Mutations in a nanobody modelled against the toxin CcdB

The target is the toxin CcdB from Alphaproteobacteria: MAVFSVHRIRQTAQRVVVLQYPGLDTGPALMVAPLYPAEAKLELEVVTPRVEIGGEAFLVATHLMAAVHRGDLGAAETSLAAYEYPIAKAINRLFFGI

The starting binder is a nanobody of 122 residues: QVQLQESGGGLVQAGGSLRLSCAASGTINNIILMGWYRQAPGKERELVASILLGRIILYADSVKGRFTISRDNAKNTVYLQMNSLKPEDTAVYYCAVADLTLGKGIRFQAYWGQGTQVTVSS

This is the structural model for those sequences.
Amino acid sequence: MAVFSVHRIRQTAQRVVVLQYPGLDTGPALMVAPLYPAEAKLELEVVTPRVEIGGEAFLVATHLMAAVHRGDLGAAETSLAAYEYPIAKAINRLFFGI
Amino acid sequence: QVQLQESGGGLVQAGGSLRLSCAASGTINNIILMGWYRQAPGKERELVASILLGRIILYADSVKGRFTISRDNAKNTVYLQMNSLKPEDTAVYYCAVADLTLGKGIRFQAYWGQGTQVTVSS
């Protein structure tokens, strides 16, 4: 799994983005954040960066990061590597209040 | 429990250089974010530089091209090379890490160092 790759959870079809350091050995678990279609009620300043996938806007809900079983992820559909800086800013805000 | 020890601060003339080090020790699982943050008197603490997921380096605009963050994973140590220092860089510099523990659930623990003073004179 590559950092910033986008997958669907097989059971729910929920889109998630991988936020896992590639060299980190966490066994079968993998850190992800859910992606939601952009809606004003879901948007948080800095913490939920806005991204585009296929011309549609989504929010990366970094405050809802979770571990999933690697076997629960479908195939990679795209990458959010182009959004690495907004995502890094979100993580800094989330953990350090900066 | 993670302890952070900063070193390398001090007094330096404008145009000079300093190198800060931050060694993480104790019970360390998986450090996903390491960084340097600074606070000048009367100001809010701000990001200077961070390394997310061992790959994504973010710098404050005010330090780009002058400061370089680097990491030694074997020693759990992060460095900040500060070149072309300006009086505006005067602040207490804090190291911080976010450590990830996986078990029954995900646990993130944020740890801060006690800070090291950097003073840049004219």

Residues are numbered sequentially along each chain, without an antibody numbering scheme. The site centres on the target's C-terminal helix, from Glu84 to Phe96, with Ile98 just beyond it. The binder's CDR1 and CDR2 loops meet this helix and reach nearby loops, while CDR3 covers target Met31, Met65 to Ala67, Phe95 and Phe96. Binder Tyr37 and Ser50 hydrogen-bond to target Asn92.

All structures and binding outcomes here are computed predictions, with no experimental measurement behind them. Each variant carries one mutation in the current lead, initially the starting binder.

1. The first variant has arginine in place of Gln109, a CDR3 residue with no steady target contact. It is predicted to keep the affinity of the current lead, which stays unchanged. Arginine also finds no partner, which probably explains the tolerance, although binder Leu53 loses contact with target Tyr21.

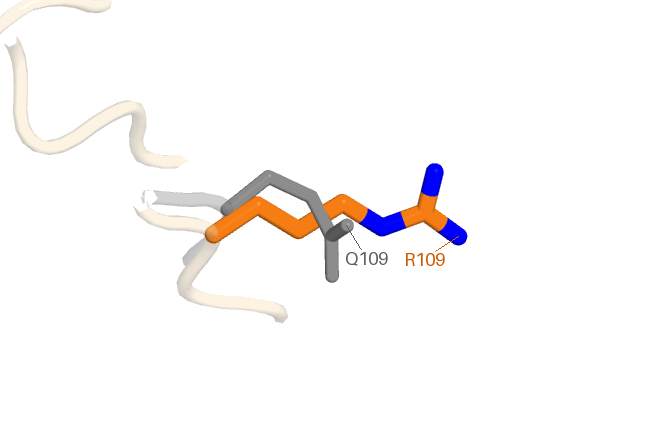
Arginine in place of Gln109, with no target residue near enough to draw; close-ups show the old side chain in gray, the new in orange and target residues in blue. In every panel, a dashed line is a polar contact in that particular model; the discussion ignores those that don't recur across predictions.

2. Arginine goes in place of Ile106, which lies in CDR3 against target Met31, Ala66 and Ala67. In silico, this should not appreciably alter affinity, and isoleucine stays. The arginine only grazes Ala66, and binder Phe108 leaves target Met31, while binder Leu52 gains target Ile87. The isoleucine's hydrophobic contacts appear to be dispensable.

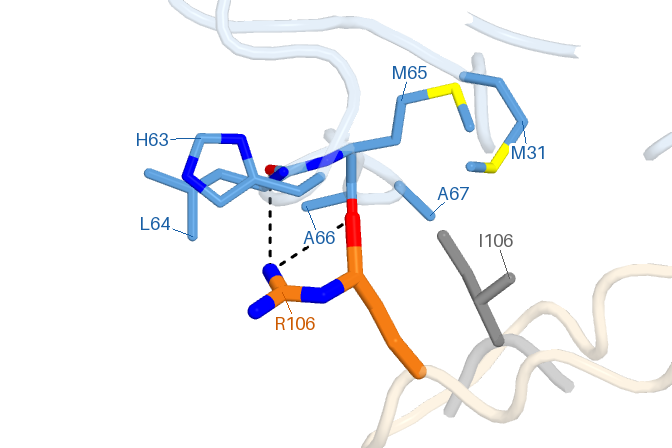
Arginine in place of Ile106, beside target Met31 and His63 to Ala67.

3. Aspartate is put in place of Leu58, a CDR2 residue resting on Tyr85, Ala88 and Lys89 of the target helix. Introducing it sharply lowers predicted affinity, and leucine is kept. The variant cannot be placed reliably on the target. Although Lys89 offers an opposite charge, a short carboxylate is probably a poor cover for the tyrosine ring and alanine methyl.

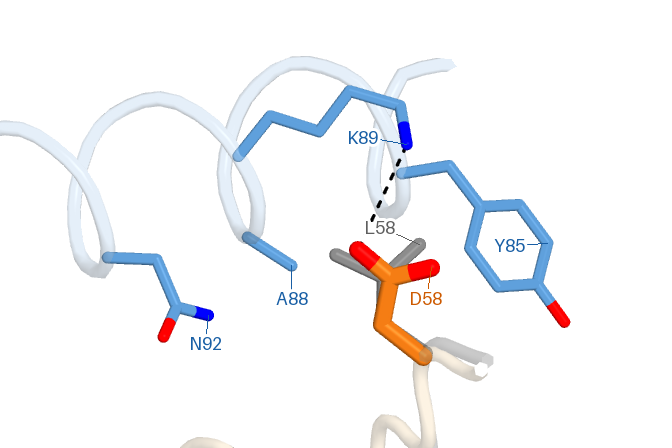
Aspartate in place of Leu58, with target Tyr85, Ala88, Lys89 and Asn92.

4. This variant has isoleucine in place of Leu102, which touches target Thr26 from CDR3. Carrying it, the binder is expected to be little different in strength from the current lead, which is retained. Isoleucine reaches the same threonine, suggesting that this contact accepts either branching pattern.

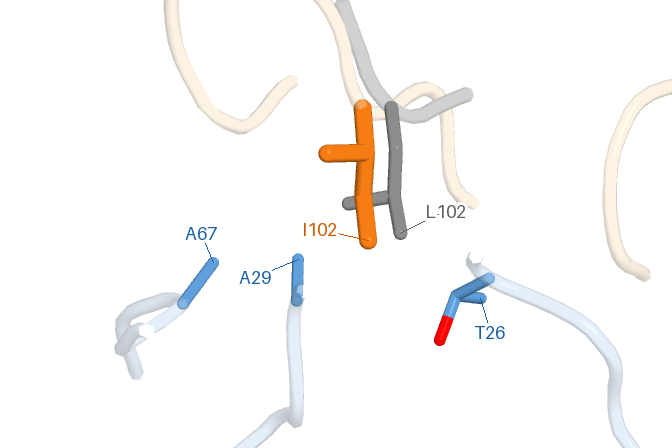
Isoleucine in place of Leu102, near target Thr26, Ala29 and Ala67.

5. Arginine stands in place of Phe108, whose ring in CDR3 meets target Met31, Met65 and Phe95. Set against the current lead, this variant is a stronger predicted binder, and it becomes the new lead. Arg108 lies along target Leu94 and Phe95. Elsewhere, binder Leu100 gains target Phe95, binder Leu52 gains target Ile87, and binder Asn73 hydrogen-bonds to target Tyr21. Arginine's flexible stem may preserve hydrophobic contact while leaving its neighbours more room than the ring does.

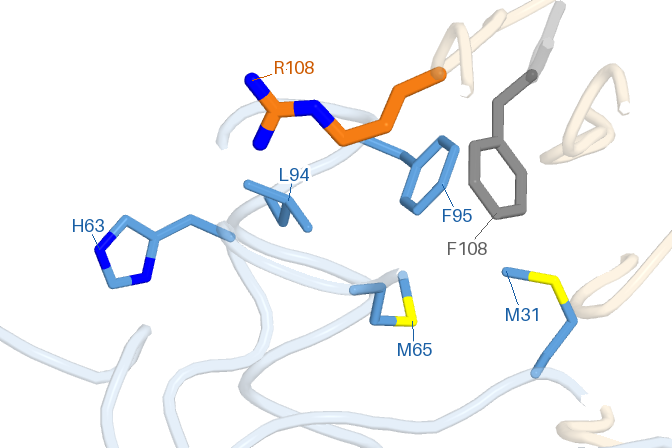
Arginine in place of Phe108, among target Met31, His63, Met65, Leu94 and Phe95.

6. Proline is set in place of Ile32, the CDR1 residue that leans on target Phe95. This variant is predicted to lose much of its affinity and is dropped. Proline holds no steady contact, and binder Leu52 parts from target Ile87. The likely cost is the lost cover over Phe95, perhaps compounded by proline's constraint on the loop backbone.

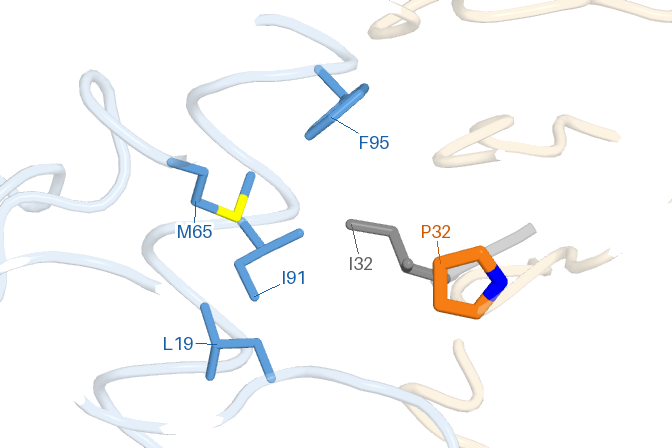
Proline in place of Ile32, near target Leu19, Met65, Ile91 and Phe95.

7. Methionine goes in place of Leu58, the CDR2 contact with target Tyr85, Ala88 and Lys89. In silico, affinity should remain about the same, so the current lead keeps leucine. Methionine preserves each of these contacts, plausibly because it is similarly sized, nonpolar and flexible enough to follow the helix surface.

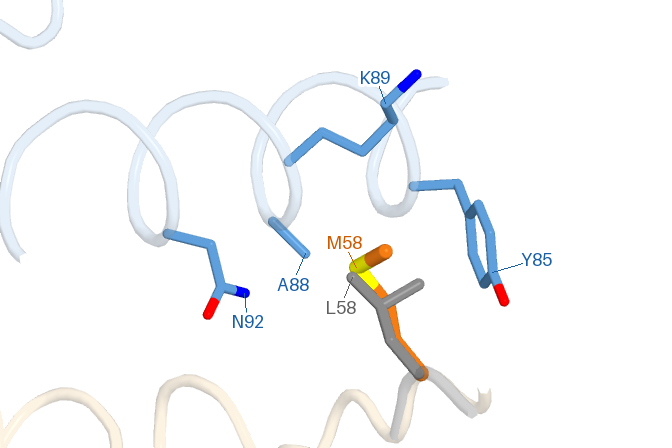
Methionine in place of Leu58, with target Tyr85, Ala88, Lys89 and Asn92.

8. The mutation is proline in place of Ala98, which sits at the base of CDR3 against target Phe95. Introducing it lowers predicted affinity, and alanine stays. Proline touches both Phe95 and Phe96, but binder Ile32 loses Phe95 and binder Leu33 loses target Asn92. Binder Asn30 shifts from target Leu24 to Thr26, and binder Leu53 gains target Val3 and Phe4. The extra bulk seems to displace CDR1.

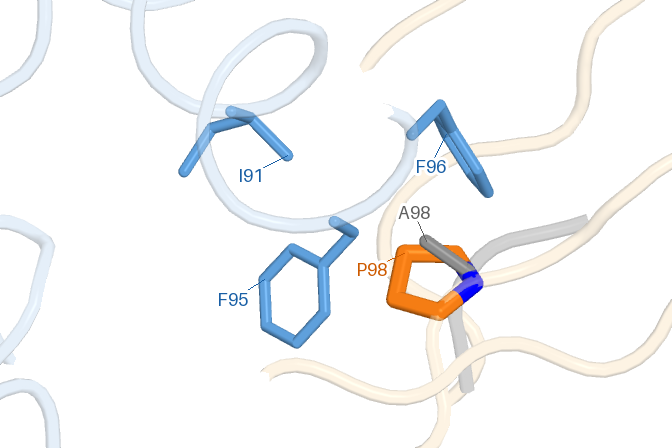
Proline in place of Ala98, facing target Ile91, Phe95 and Phe96.

9. Tyrosine is placed in CDR1 in place of Ile31, which has no lasting contact with the target. Carrying it, the binder is predicted to be far weaker than the current lead, and isoleucine is retained. No dependable binding pose emerges. Target contacts do not explain this; the isoleucine may support the shape of its own loop.

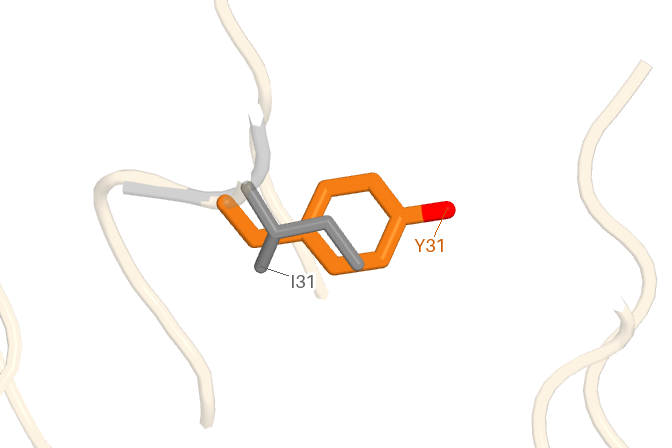
Tyrosine in place of Ile31, overlaid on the current lead's pose, with no target residue close enough to draw.

10. This variant has valine in place of Leu100, a CDR3 residue now touching target Met31, Met65 and Phe95. Compared with the current lead, it is a stronger binder in the model, and it takes over as lead, with Arg108 retained. Valine keeps Met31 and Phe95 but gives up Met65, which binder Arg108 now reaches, while binder Ile32 gains Met31. The shorter side chain probably lets its neighbours settle into the same hydrophobic patch.

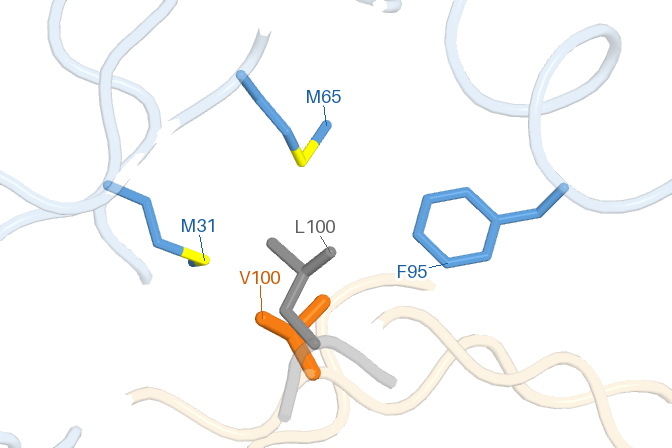
Valine in place of Leu100, against target Met31, Met65 and Phe95.

11. Aspartate goes in place of Gly54, a CDR2 residue without a steady target contact. The variant is expected to lose a great deal of affinity, so glycine stays. Its position on the target becomes uncertain. No lost side-chain contact accounts for this, but the loop may need glycine's backbone freedom, or may lack room for a charged group near target Tyr21.

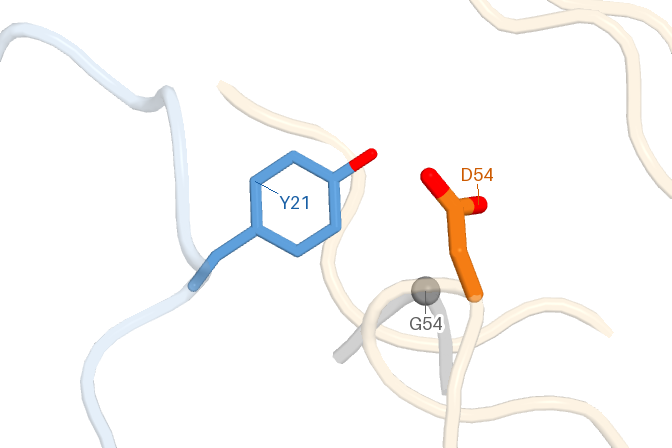
Aspartate in place of Gly54, overlaid on the current lead's pose near target Tyr21.

12. Phenylalanine stands in place of Leu58, over target Tyr85, Ala88 and Lys89. In silico, this should lower affinity greatly, and it is not adopted. The ring keeps Tyr85 and Lys89 but misses Ala88. Binder Ile32 loses target Met31 and binder Arg108 loses target Leu94, although binder Ala98 gains target Phe96. Given that methionine is tolerated, the difficulty is probably the ring's rigid, flat shape.

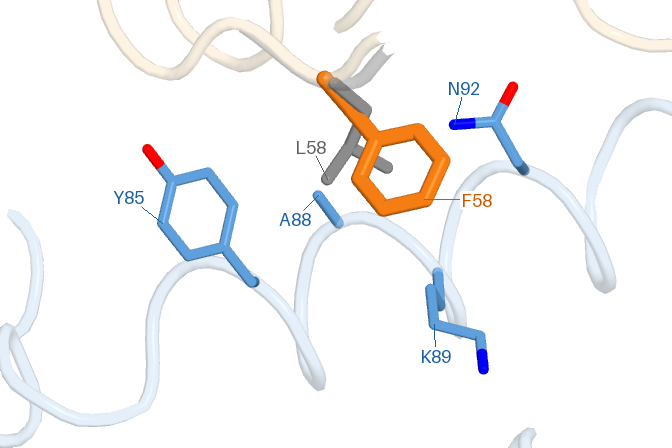
Phenylalanine in place of Leu58, with target Tyr85, Ala88, Lys89 and Asn92.

13. Histidine is put in place of Leu58, on the same patch of target Tyr85, Ala88 and Lys89. Introducing it lowers predicted affinity steeply, and leucine remains. The model settles on no trustworthy arrangement of the complex. Histidine is both polar and ring-shaped, so it may combine the drawbacks of aspartate and phenylalanine.

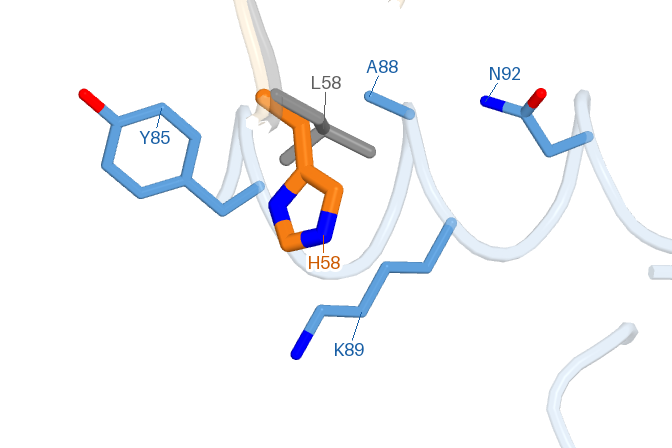
Histidine in place of Leu58, overlaid on the current lead's pose beside target Tyr85, Ala88, Lys89 and Asn92.

14. The mutation is leucine in place of Ile56, which spans target Phe4, Glu84 and Tyr85 from CDR2. Carrying it, the binder is computed to be much weaker than the current lead, which stands. Leucine keeps Glu84 and Tyr85 but loses Phe4. Binder Leu58 leaves target Ala88 and binder Ile32 leaves target Met31, while binder Ala98 gains target Phe96. Since the side chains are isomers, isoleucine's branch next to the backbone probably provides the fit.

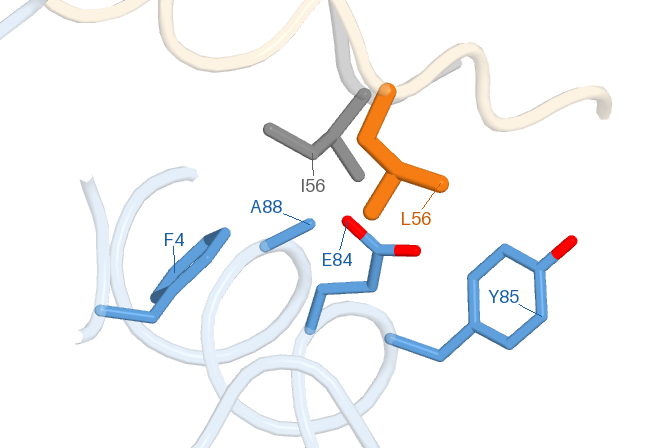
Leucine in place of Ile56, with target Phe4, Glu84, Tyr85 and Ala88.

15. Valine goes in place of Leu53, a CDR2 residue that in the current lead touches target Leu19. Set against that lead, the variant is a weaker predicted binder and is left aside. Valine meets target Val3, Gln20 and Tyr21 instead, and binder Leu33 loses target Asn92. These new contacts apparently do not compensate, perhaps because the shorter side chain cannot reach Leu19.

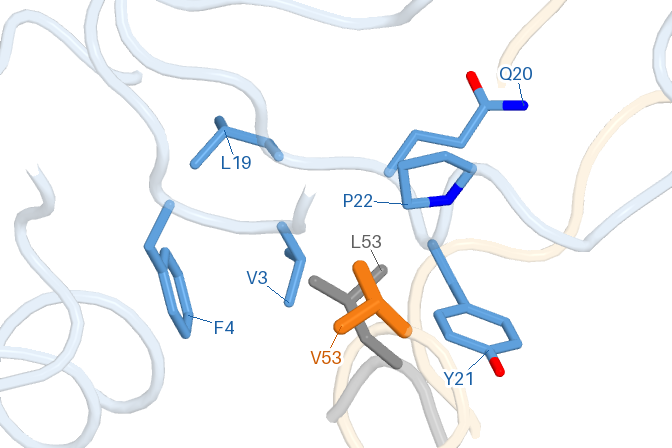
Valine in place of Leu53, near target Val3, Phe4 and Leu19 to Pro22.

16. This variant has valine in place of Ala98, the small CDR3 residue against target Phe95. It is predicted to lose affinity heavily, and alanine is kept. Valine adds target Phe96, but binder Ile32 and Val100 both lose Phe95, and the hydrogen bond from binder Arg108 moves from the backbone of target His63 to that of Met65. As with proline, a larger residue seems to push its neighbours off Phe95.

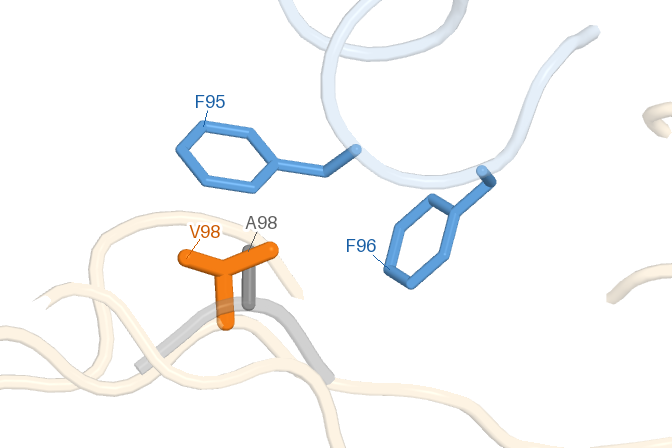
Valine in place of Ala98, facing target Phe95 and Phe96.

17. Tyrosine stands in place of Gln109, which in the current lead only brushes target Phe95. In silico, this should reduce affinity severely, so glutamine stays. Tyrosine makes the same faint contact, yet binder Leu33, Leu58 and Arg108 lose target Asn92, Tyr85 and Leu94, respectively. Local contacts do not explain the change. Arginine is tolerated in the starting binder, so the aromatic ring may disturb CDR3 indirectly.

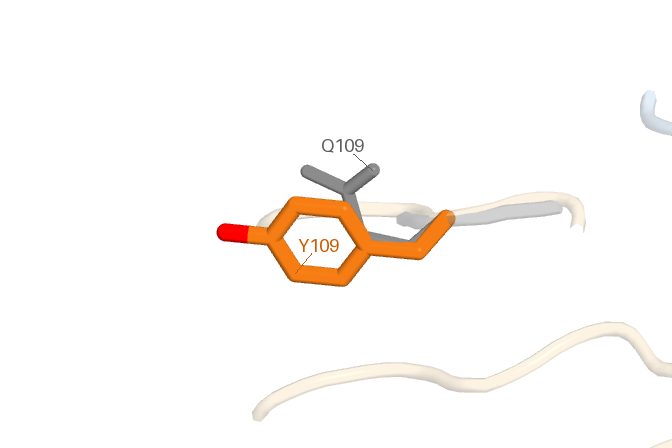
Tyrosine in place of Gln109, with no target residue within drawing range.

18. Arginine is set in place of Leu53, the CDR2 partner of target Leu19. Introducing it cuts predicted affinity sharply, and the current lead is unchanged. Arginine lies against target Gln20 instead, and binder Leu102 loses target Thr26. Like valine, it fails to hold Leu19, and its charge probably suits this largely nonpolar spot poorly.

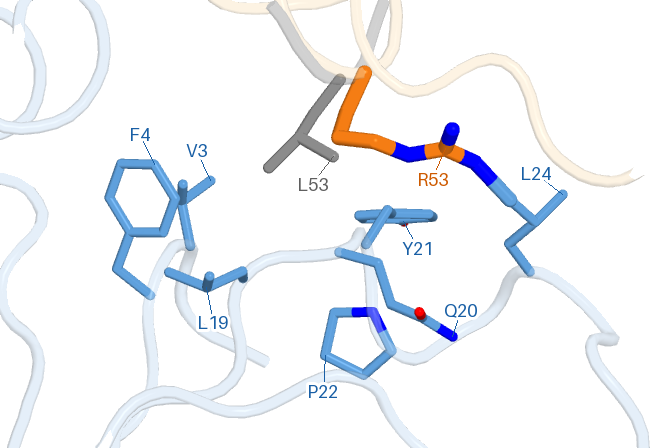
Arginine in place of Leu53, near target Val3, Phe4, Leu19 to Pro22 and Leu24.

19. Isoleucine goes in place of Leu53, again opposite target Leu19. Carrying it, the binder is expected to be far weaker than the current lead, and leucine is retained. No convincing pose is found, so contacts offer no explanation. Together with valine, the result suggests that branching next to the backbone is unwelcome here, even when size and hydrophobicity are preserved.

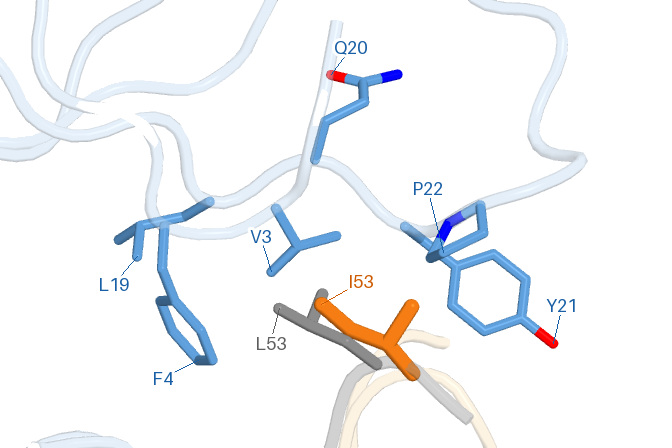
Isoleucine in place of Leu53, overlaid on the current lead's pose near target Val3, Phe4 and Leu19 to Pro22.

The best design overall has arginine in place of Phe108 and valine in place of Leu100, and is predicted to bind far more strongly than the starting binder, with a confidently modelled interface: QVQLQESGGGLVQAGGSLRLSCAASGTINNIILMGWYRQAPGKERELVASILLGRIILYADSVKGRFTISRDNAKNTVYLQMNSLKPEDTAVYYCAVADVTLGKGIRRQAYWGQGTQVTVSS

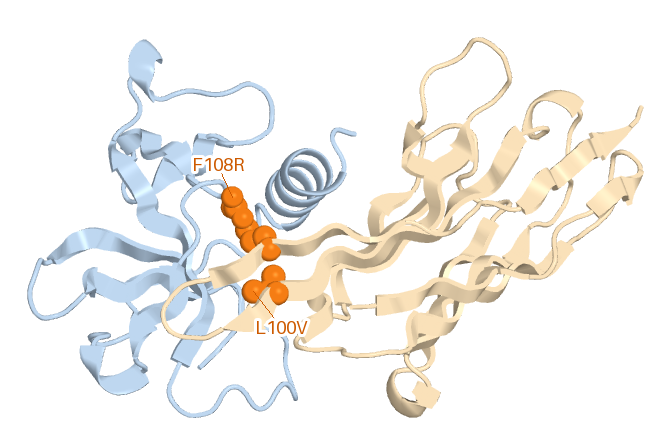
The final complex, with the target in pale blue, the binder in pale orange and the side chains of binder Val100 and Arg108 as orange spheres.

The predictions favor a closely fitted, mostly hydrophobic cover for the target helix and the neighbouring Met31 and Met65. Around target Phe95, they favor isoleucine at binder position 32, a small alanine at 98, a compact valine at 100, and arginine at 108, which adds a hydrogen bond to the backbone of target His63. Binder Leu33, Tyr37, Ser50, Leu52 and Trp112 hold the helix around Ala88, Asn92 and Phe96, though their importance is untested.

In CDR2 the predicted preferences concern shape as much as chemistry: leucine at 53 for target Leu19, glycine at 54, isoleucine at 56 for target Phe4, and leucine or methionine at 58 for target Tyr85, Ala88 and Lys89. Binder positions 102 and 106 appear more forgiving. The predictions disfavor added bulk at binder position 98, proline at 32, rings or a carboxylate at 58, charge at 53 or 54, swaps between leucine and isoleucine at 53 or 56, and tyrosine at 31 or 109, even though those last positions have little or no contact with the target.